Interviewer: The nanobody covers a surface built from two neighbouring parts of the target: a strand region with I28, L30, G31, W32, L33, T34, R56, R58 and W61, and a loop, F94-S95-P96-Y97. The target is the Gamma-glutamylcyclotransferase AIG2-like domain-containing protein from Gammaproteobacteria. Here are the two starting sequences, numbered sequentially along each chain.

Target: MTTHIVAVYGTLREGLNNHKLIAGCKRIGLGWLTGFRMYNLGDFPGIIPTHDESGRVRVEWYDVSGEILEELDRLEGFNPESLKTSLFTRKRVFSPYGQGWIYIYNQPLSSAPYMEAGDWERFTREDKESKQTSNTFRQQEMHHCEQAMPA
Starting nanobody: QVQLQESGGGLVQAGGSLRLSCAASGRTSSIVGMGWFRQAPGKEREFVATIYFIGGRTYYTDSVKGRFTISRDNAKNTVYLQMNSLKPDDTAVYYCAALTEYTNDLGNREFYDYWGQGTQVTVSS

The two are predicted to dock like this:
Amino acid sequence: MTTHIVAVYGTLREGLNNHKLIAGCKRIGLGWLTGFRMYNLGDFPGIIPTHDESGRVRVEWYDVSGEILEELDRLEGFNPESLKTSLFTRKRVFSPYGQGWIYIYNQPLSSAPYMEAGDWERFTREDKESKQTSNTFRQQEMHHCEQAMPA
Amino acid sequence: QVQLQESGGGLVQAGGSLRLSCAASGRTSSIVGMGWFRQAPGKEREFVATIYFIGGRTYYTDSVKGRFTISRDNAKNTVYLQMNSLKPDDTAVYYCAALTEYTNDLGNREFYDYWGQGTQVTVSS
């Protein structure tokens, strides 16, 4: 009976590769969270909290079972026994429906580009459209957007 | 597509009470919360209070906690701001505002999609 509220901002969002993990869950709503900066990590985004409350991230809110939360932890590479080696960790975040979770990138950013718009679904959709236009002239290879261990 | 109409402003002596109302009309099914901002002469518009419709949770700026109460008539698209123990510093134009999406940053007016025209509240000493 215990359920959890999760904010998702990356590949779990509706229409994206990993959404199937939560497609049967209740979608509570849509919104923006300030105080996070989103970075393009290639096949998936990551967010980092900011101390100056700058940055914003487009989120979808879901109500998930404990079993689904465990599957999300596996997808995100969260290991509570070894936080340092986790790809993402999760932090509490306030939602209108109560406290929830959000996954925070936990590895070095290196030179990952900052995404000022903070909207991975929009970025992914626009990138696919650009590649499909280019692929009209380069139809020698099929490109498949690979599933990574993403937020 | 959503119109907000404030009412209930006026002149009141310090220590007195006033109740503001805000009625929403139009495409109101998209509204997830409504609240109040105020603007005193020469100052920025500042957050006062908001109520989210789901769950009924209320949020207040610190300077009004314990004195102001925001509430909603569940049968109507109307919210109220009951203002008690009014002080001259509460003098401002009060604006009703509506959210169509959730945010953790309720003091940021950029997240409110619709605004009323404002109602003057004047608290005399």

How does the nanobody sit there?

Designer: All of this comes from a structure prediction model, outcomes as well as structures, so real binding may differ. In the model, CDR2 reaches the loop, with Y52 on P96 and I54 on Y97. CDR3 covers the strands: E101 forms a salt bridge with R58, Y102 pairs backbone to backbone with L30 and W32, N104 hydrogen-bonds to T34, and D105 and F111 also touch T34.

Interviewer: Start in CDR3, with D to Q at position 105. What happens?

Designer: It is predicted to be strongly damaging, so the parent sequence stays as it is. D105 is a short, acidic residue resting against the target's T34. Q is longer and uncharged, and the model no longer places it with confidence. Either the added length or the lost charge could be responsible.

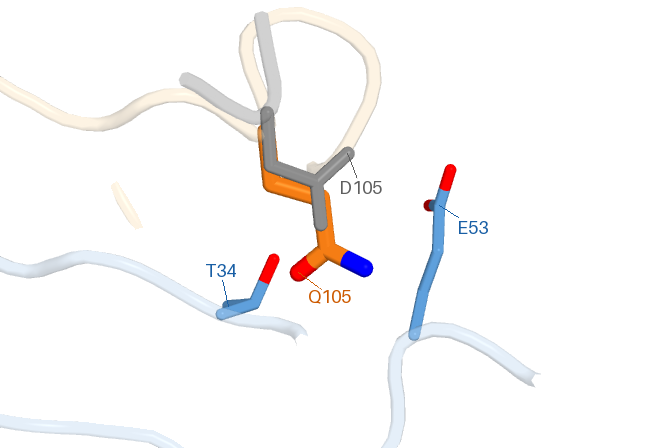
D to Q at position 105, with the target's T34 and E53; the old side chain is gray, the new one orange and the target's residues blue. In every panel, a dashed line is a polar contact in that particular model; the text goes by what most predictions agree on, which may be fewer bonds.

Interviewer: Now CDR2: Y to Q at position 52.

Designer: This design is expected to enhance affinity, and it becomes the parent sequence. That is surprising, because Y52 touches P96 while Q52 has no steady contact of its own. Around it, I54 now reaches P96, R57 reaches F94 and E101 touches L30. Those gains may compensate, but the contacts don't show why Q itself would help.

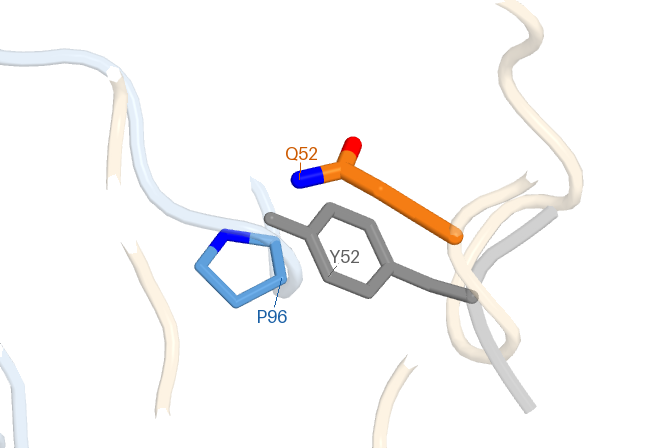
Y to Q at position 52, beside the target's P96.

Interviewer: With Q52 in place, try Y to L at position 102, in the middle of CDR3.

Designer: A large loss of affinity is predicted, and the mutation is dropped. Y102 pairs through its backbone with L30 and W32, while its side chain lies against W61, S95 and P96 and hydrogen-bonds to the backbone of F94. L is greasy but cannot make a side-chain hydrogen bond, which may be part of the problem. The model finds no reliable placement for it.

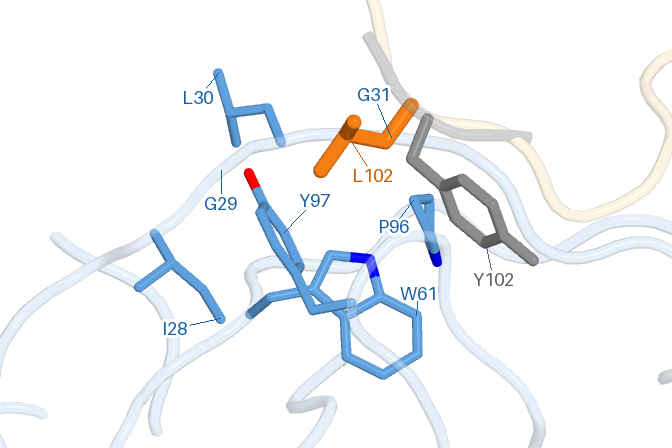
Y to L at position 102, with the target's I28, G29, L30, G31, W61, P96 and Y97.

Interviewer: Next, three mutations together: V to I at position 32 in CDR1, and Q to F at position 52 and R to S at position 57 in CDR2.

Designer: Together they are predicted to be advantageous, and all three are carried into the parent sequence. F52 regains contact with P96, plausibly because a flat aromatic ring suits a proline. S57 makes only marginal contact with F94, where R57 had rested, and I54 lets go of P96. Residue 32 has no steady target contact before or after. The gain belongs to the set, since none of the three is tested alone.

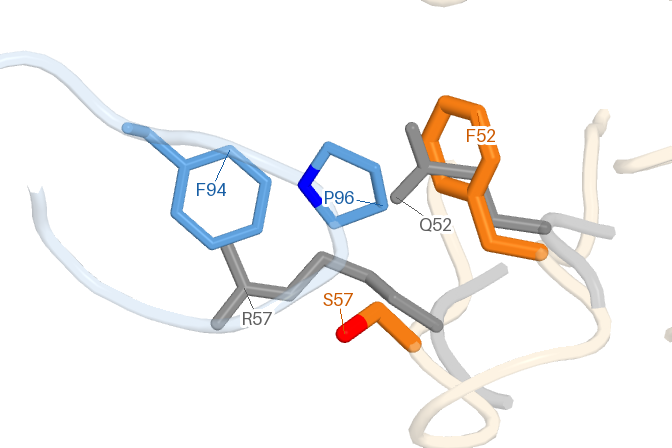
R to S at position 57 and Q to F at position 52, near the target's F94 and P96.

Interviewer: Does Y to L at position 102 fare differently in this new parent sequence?

Designer: It is still expected to reduce affinity, though less drastically, and Y102 stays. This time L102 is placed: it keeps the backbone pairing with L30 and W32 and touches G29, W61, P96 and Y97. Elsewhere D105 gains a hydrogen bond to T34, but E101 loses L30 and T103 loses its hydrogen bond to the backbone of W32. L102 covers plenty of surface, so greasy contact alone does not seem to be enough here.

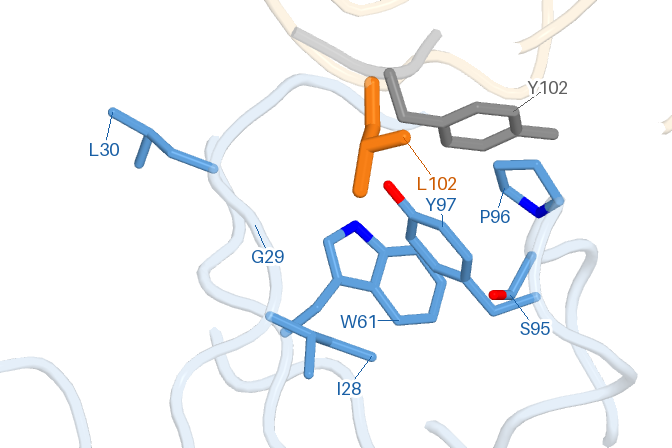
Y to L at position 102 in the newer parent sequence, with the target's I28, G29, L30, W61, S95, P96 and Y97.

Interviewer: Another trio, all in CDR3: Y to F at position 102, N to D at 104 and D to M at 105.

Designer: Strongly damaging, according to the prediction, so none is kept. None of the three new residues is confidently placed. In the parent sequence, N104 hydrogen-bonds to both the side chain and the backbone of T34, and D105 sits against the same residue. Exchanging an amide for an acid and an acid for a greasy chain changes the polarity there considerably, but the design cannot say which mutation does the harm.

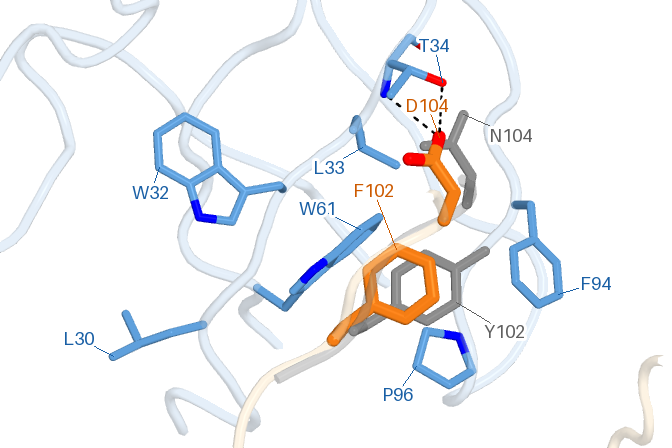
Y to F at position 102 and N to D at position 104, with the target's L30, W32, L33, T34, W61, F94 and P96.

Interviewer: What about F to L at position 111, near the end of CDR3?

Designer: Affinity is expected to fall sharply, and F111 remains. F111 rests against W32 and T34 on the strands. L is also hydrophobic but has no aromatic ring, so the ring itself probably matters next to W32. The model has no dependable position for L111.

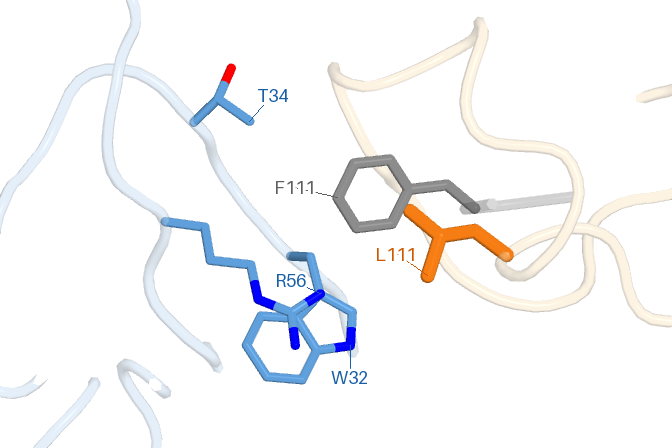
F to L at position 111, with the target's W32, T34 and R56.

Interviewer: Back to position 105, this time D to E.

Designer: The prediction is again heavily damaging, and D105 is retained. E keeps the negative charge and adds only length, yet its contact with T34 is no longer reliably modelled. That points to size: the spot beside T34 appears to accept a short side chain and not a longer one.

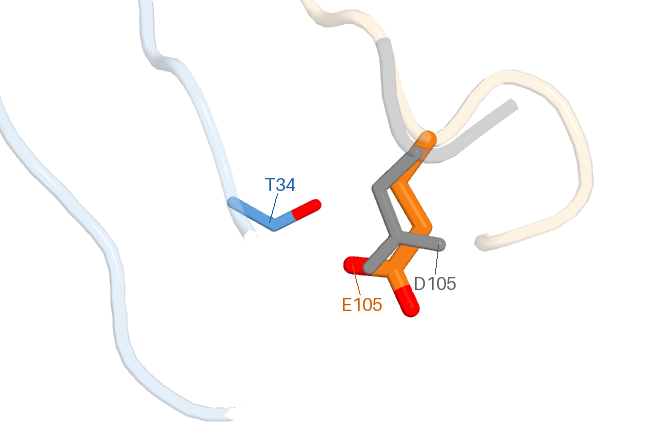
D to E at position 105, beside the target's T34.

Interviewer: Now E to I at position 101, D to N at 105 and F to G at 111, all at once.

Designer: This design is expected to reduce affinity greatly, and the parent sequence is unchanged. I101 cannot form the salt bridge that E101 makes with R58, and G111 has no side chain to set against W32 and T34. Either loss could be costly, but with three mutations together the blame cannot be divided. None of the new residues has a trustworthy placement.

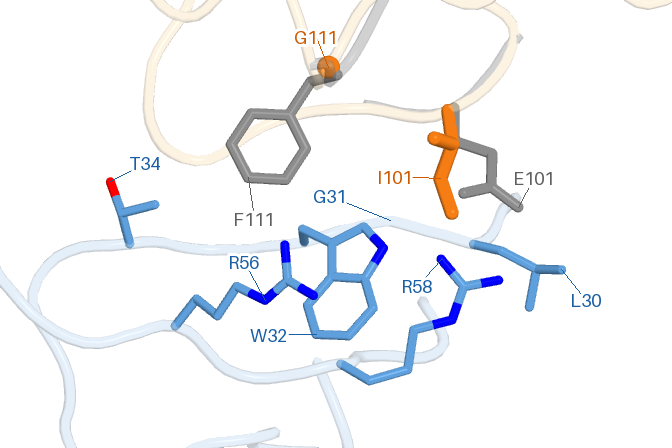
E to I at position 101 and F to G at position 111, laid onto the earlier design's pose, with the target's L30, G31, W32, T34, R56 and R58.

Interviewer: Then take position 101 by itself, E to W.

Designer: It is predicted to be severely damaging, and E101 stays. E101 pairs its negative charge with the positive R58 and also touches L30. W is large and neutral, so it gives up that charge pairing, which likely explains much of the loss. Its own position is uncertain in the model.

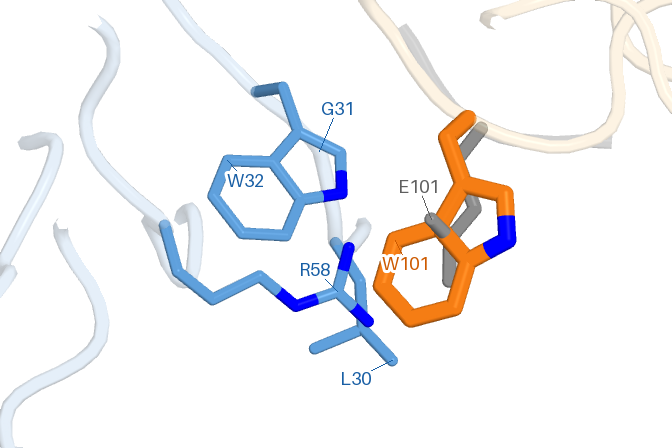
E to W at position 101, laid onto the earlier design's pose, with the target's L30, G31, W32 and R58.

Interviewer: And a mutation that keeps the charge, E to D at position 101?

Designer: Even so, a large drop in affinity is predicted, and the mutation is not kept. D101 still forms the salt bridge with R58. What goes missing is the contact with L30 and, next door, T103's hydrogen bond to the backbone of W32. D is shorter than E, which may cost it L30, but these contacts don't fully account for so large a fall.

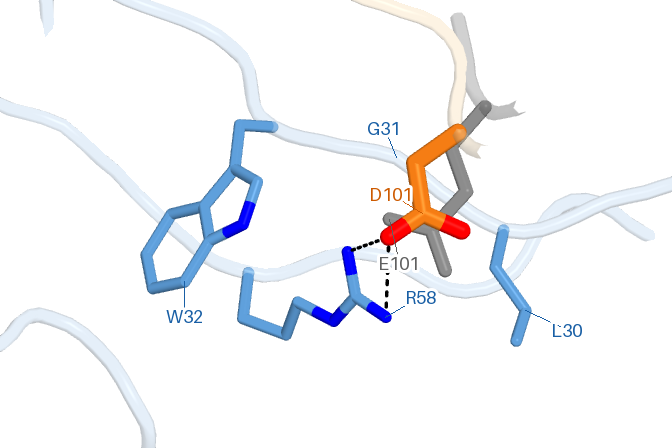
E to D at position 101, with the target's L30, G31, W32 and R58.

Interviewer: Over to CDR2: I to V at position 54.

Designer: It is predicted to be tolerated, with affinity about the same, so I54 simply stays in the parent sequence. Both residues rest against Y97. V is slightly smaller but just as greasy, which probably explains why so little changes.

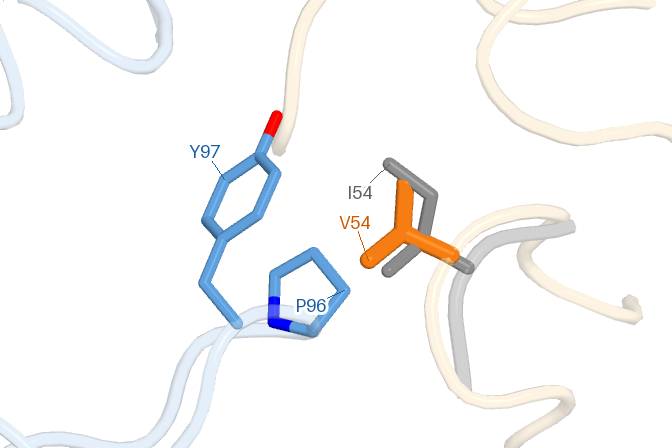
I to V at position 54, with the target's P96 and Y97.

Interviewer: Another combination: G to L at position 55, Y to L at 102 and G to A at 107.

Designer: Greatly reduced affinity is expected, and all three are discarded. L55 gains contact with Y97, and S57 gains a hydrogen bond to the backbone of P96. A107, like G107, has no steady target contact. L102 makes the same contacts as it does alone in this parent sequence, where it is already predicted to be harmful. The added contacts evidently don't rescue it, though the separate effects of L55 and A107 remain unknown.

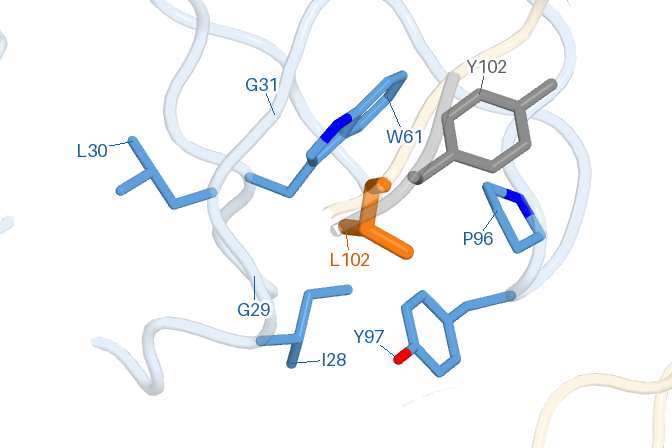
Y to L at position 102 in the design that also carries L55 and A107, with the target's I28, G29, L30, G31, W61, P96 and Y97.

Interviewer: Position 102 once more, now Y to T.

Designer: This one is expected to enhance affinity by a large margin, and T102 enters the parent sequence. The backbone pairing with L30 and W32 is kept. The side chain now hydrogen-bonds to W61 and touches Y97, giving up L33, S95 and P96. S57 gains a hydrogen bond to the backbone of P96 and N104 reaches F94, while T103 loses its bond to W32. A small, polar side chain probably suits this spot because it can bond to W61, which L cannot do.

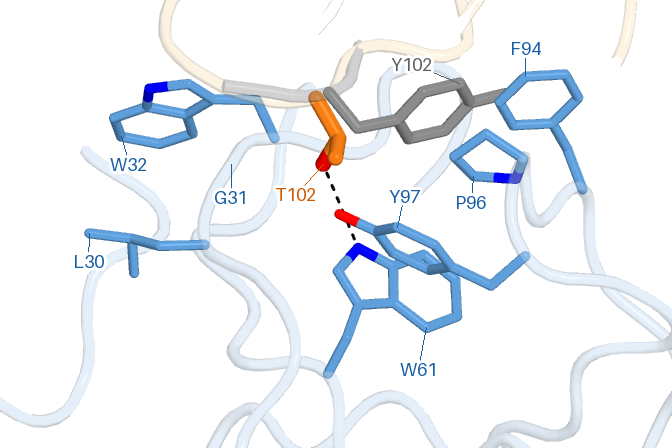
Y to T at position 102, with the target's L30, G31, W32, W61, F94, P96 and Y97.

Interviewer: With T102 in place, what does N to T at position 104 do?

Designer: It is predicted to be highly damaging, so N104 is kept. N104 hydrogen-bonds to T34's side chain and backbone and rests against L33 and F94. T is polar too but lacks the amide group, so it probably cannot replace that set of bonds. The model gives it no settled position.

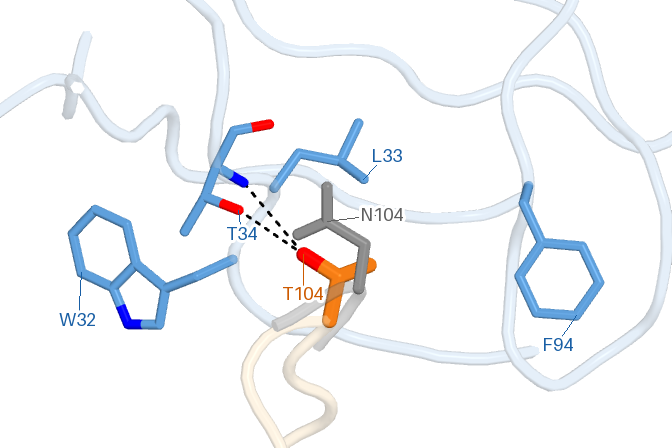
N to T at position 104, with the target's W32, L33, T34 and F94.

Interviewer: Which design comes out on top?

Designer: The one with I32, F52, S57 and T102, which is predicted to bind far better than the starting nanobody.

Best design: QVQLQESGGGLVQAGGSLRLSCAASGRTSSIIGMGWFRQAPGKEREFVATIFFIGGSTYYTDSVKGRFTISRDNAKNTVYLQMNSLKPDDTAVYYCAALTETTNDLGNREFYDYWGQGTQVTVSS

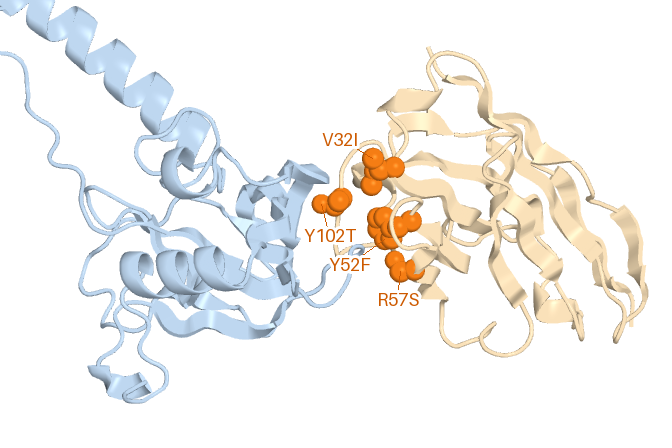
The whole complex, with the target in pale blue, the nanobody in pale orange and the side chains that differ from the start as orange spheres.

Interviewer: So what does this target want from a binder?

Designer: The predictions favor a CDR3 that keeps its backbone pairing with L30 and W32 and fills each position precisely. Position 101 calls for E, facing R58; D keeps the charge and still falls short, and W fails. Position 102 favors small, polar T over Y, with L worse than Y. Position 104 wants the amide of N against T34, and 105 wants a short acid, since E and Q are both too long. Position 111 needs the aromatic ring of F beside W32.

CDR2 looks more forgiving. A greasy I or V at 54 suits Y97, and F52 with S57 works against F94 and P96, although those two arrive together with I32 and their shares are unknown. What to avoid is longer side chains at 105, loss of charge at 101, and trusting extra greasy contact to make up for a lost polar one.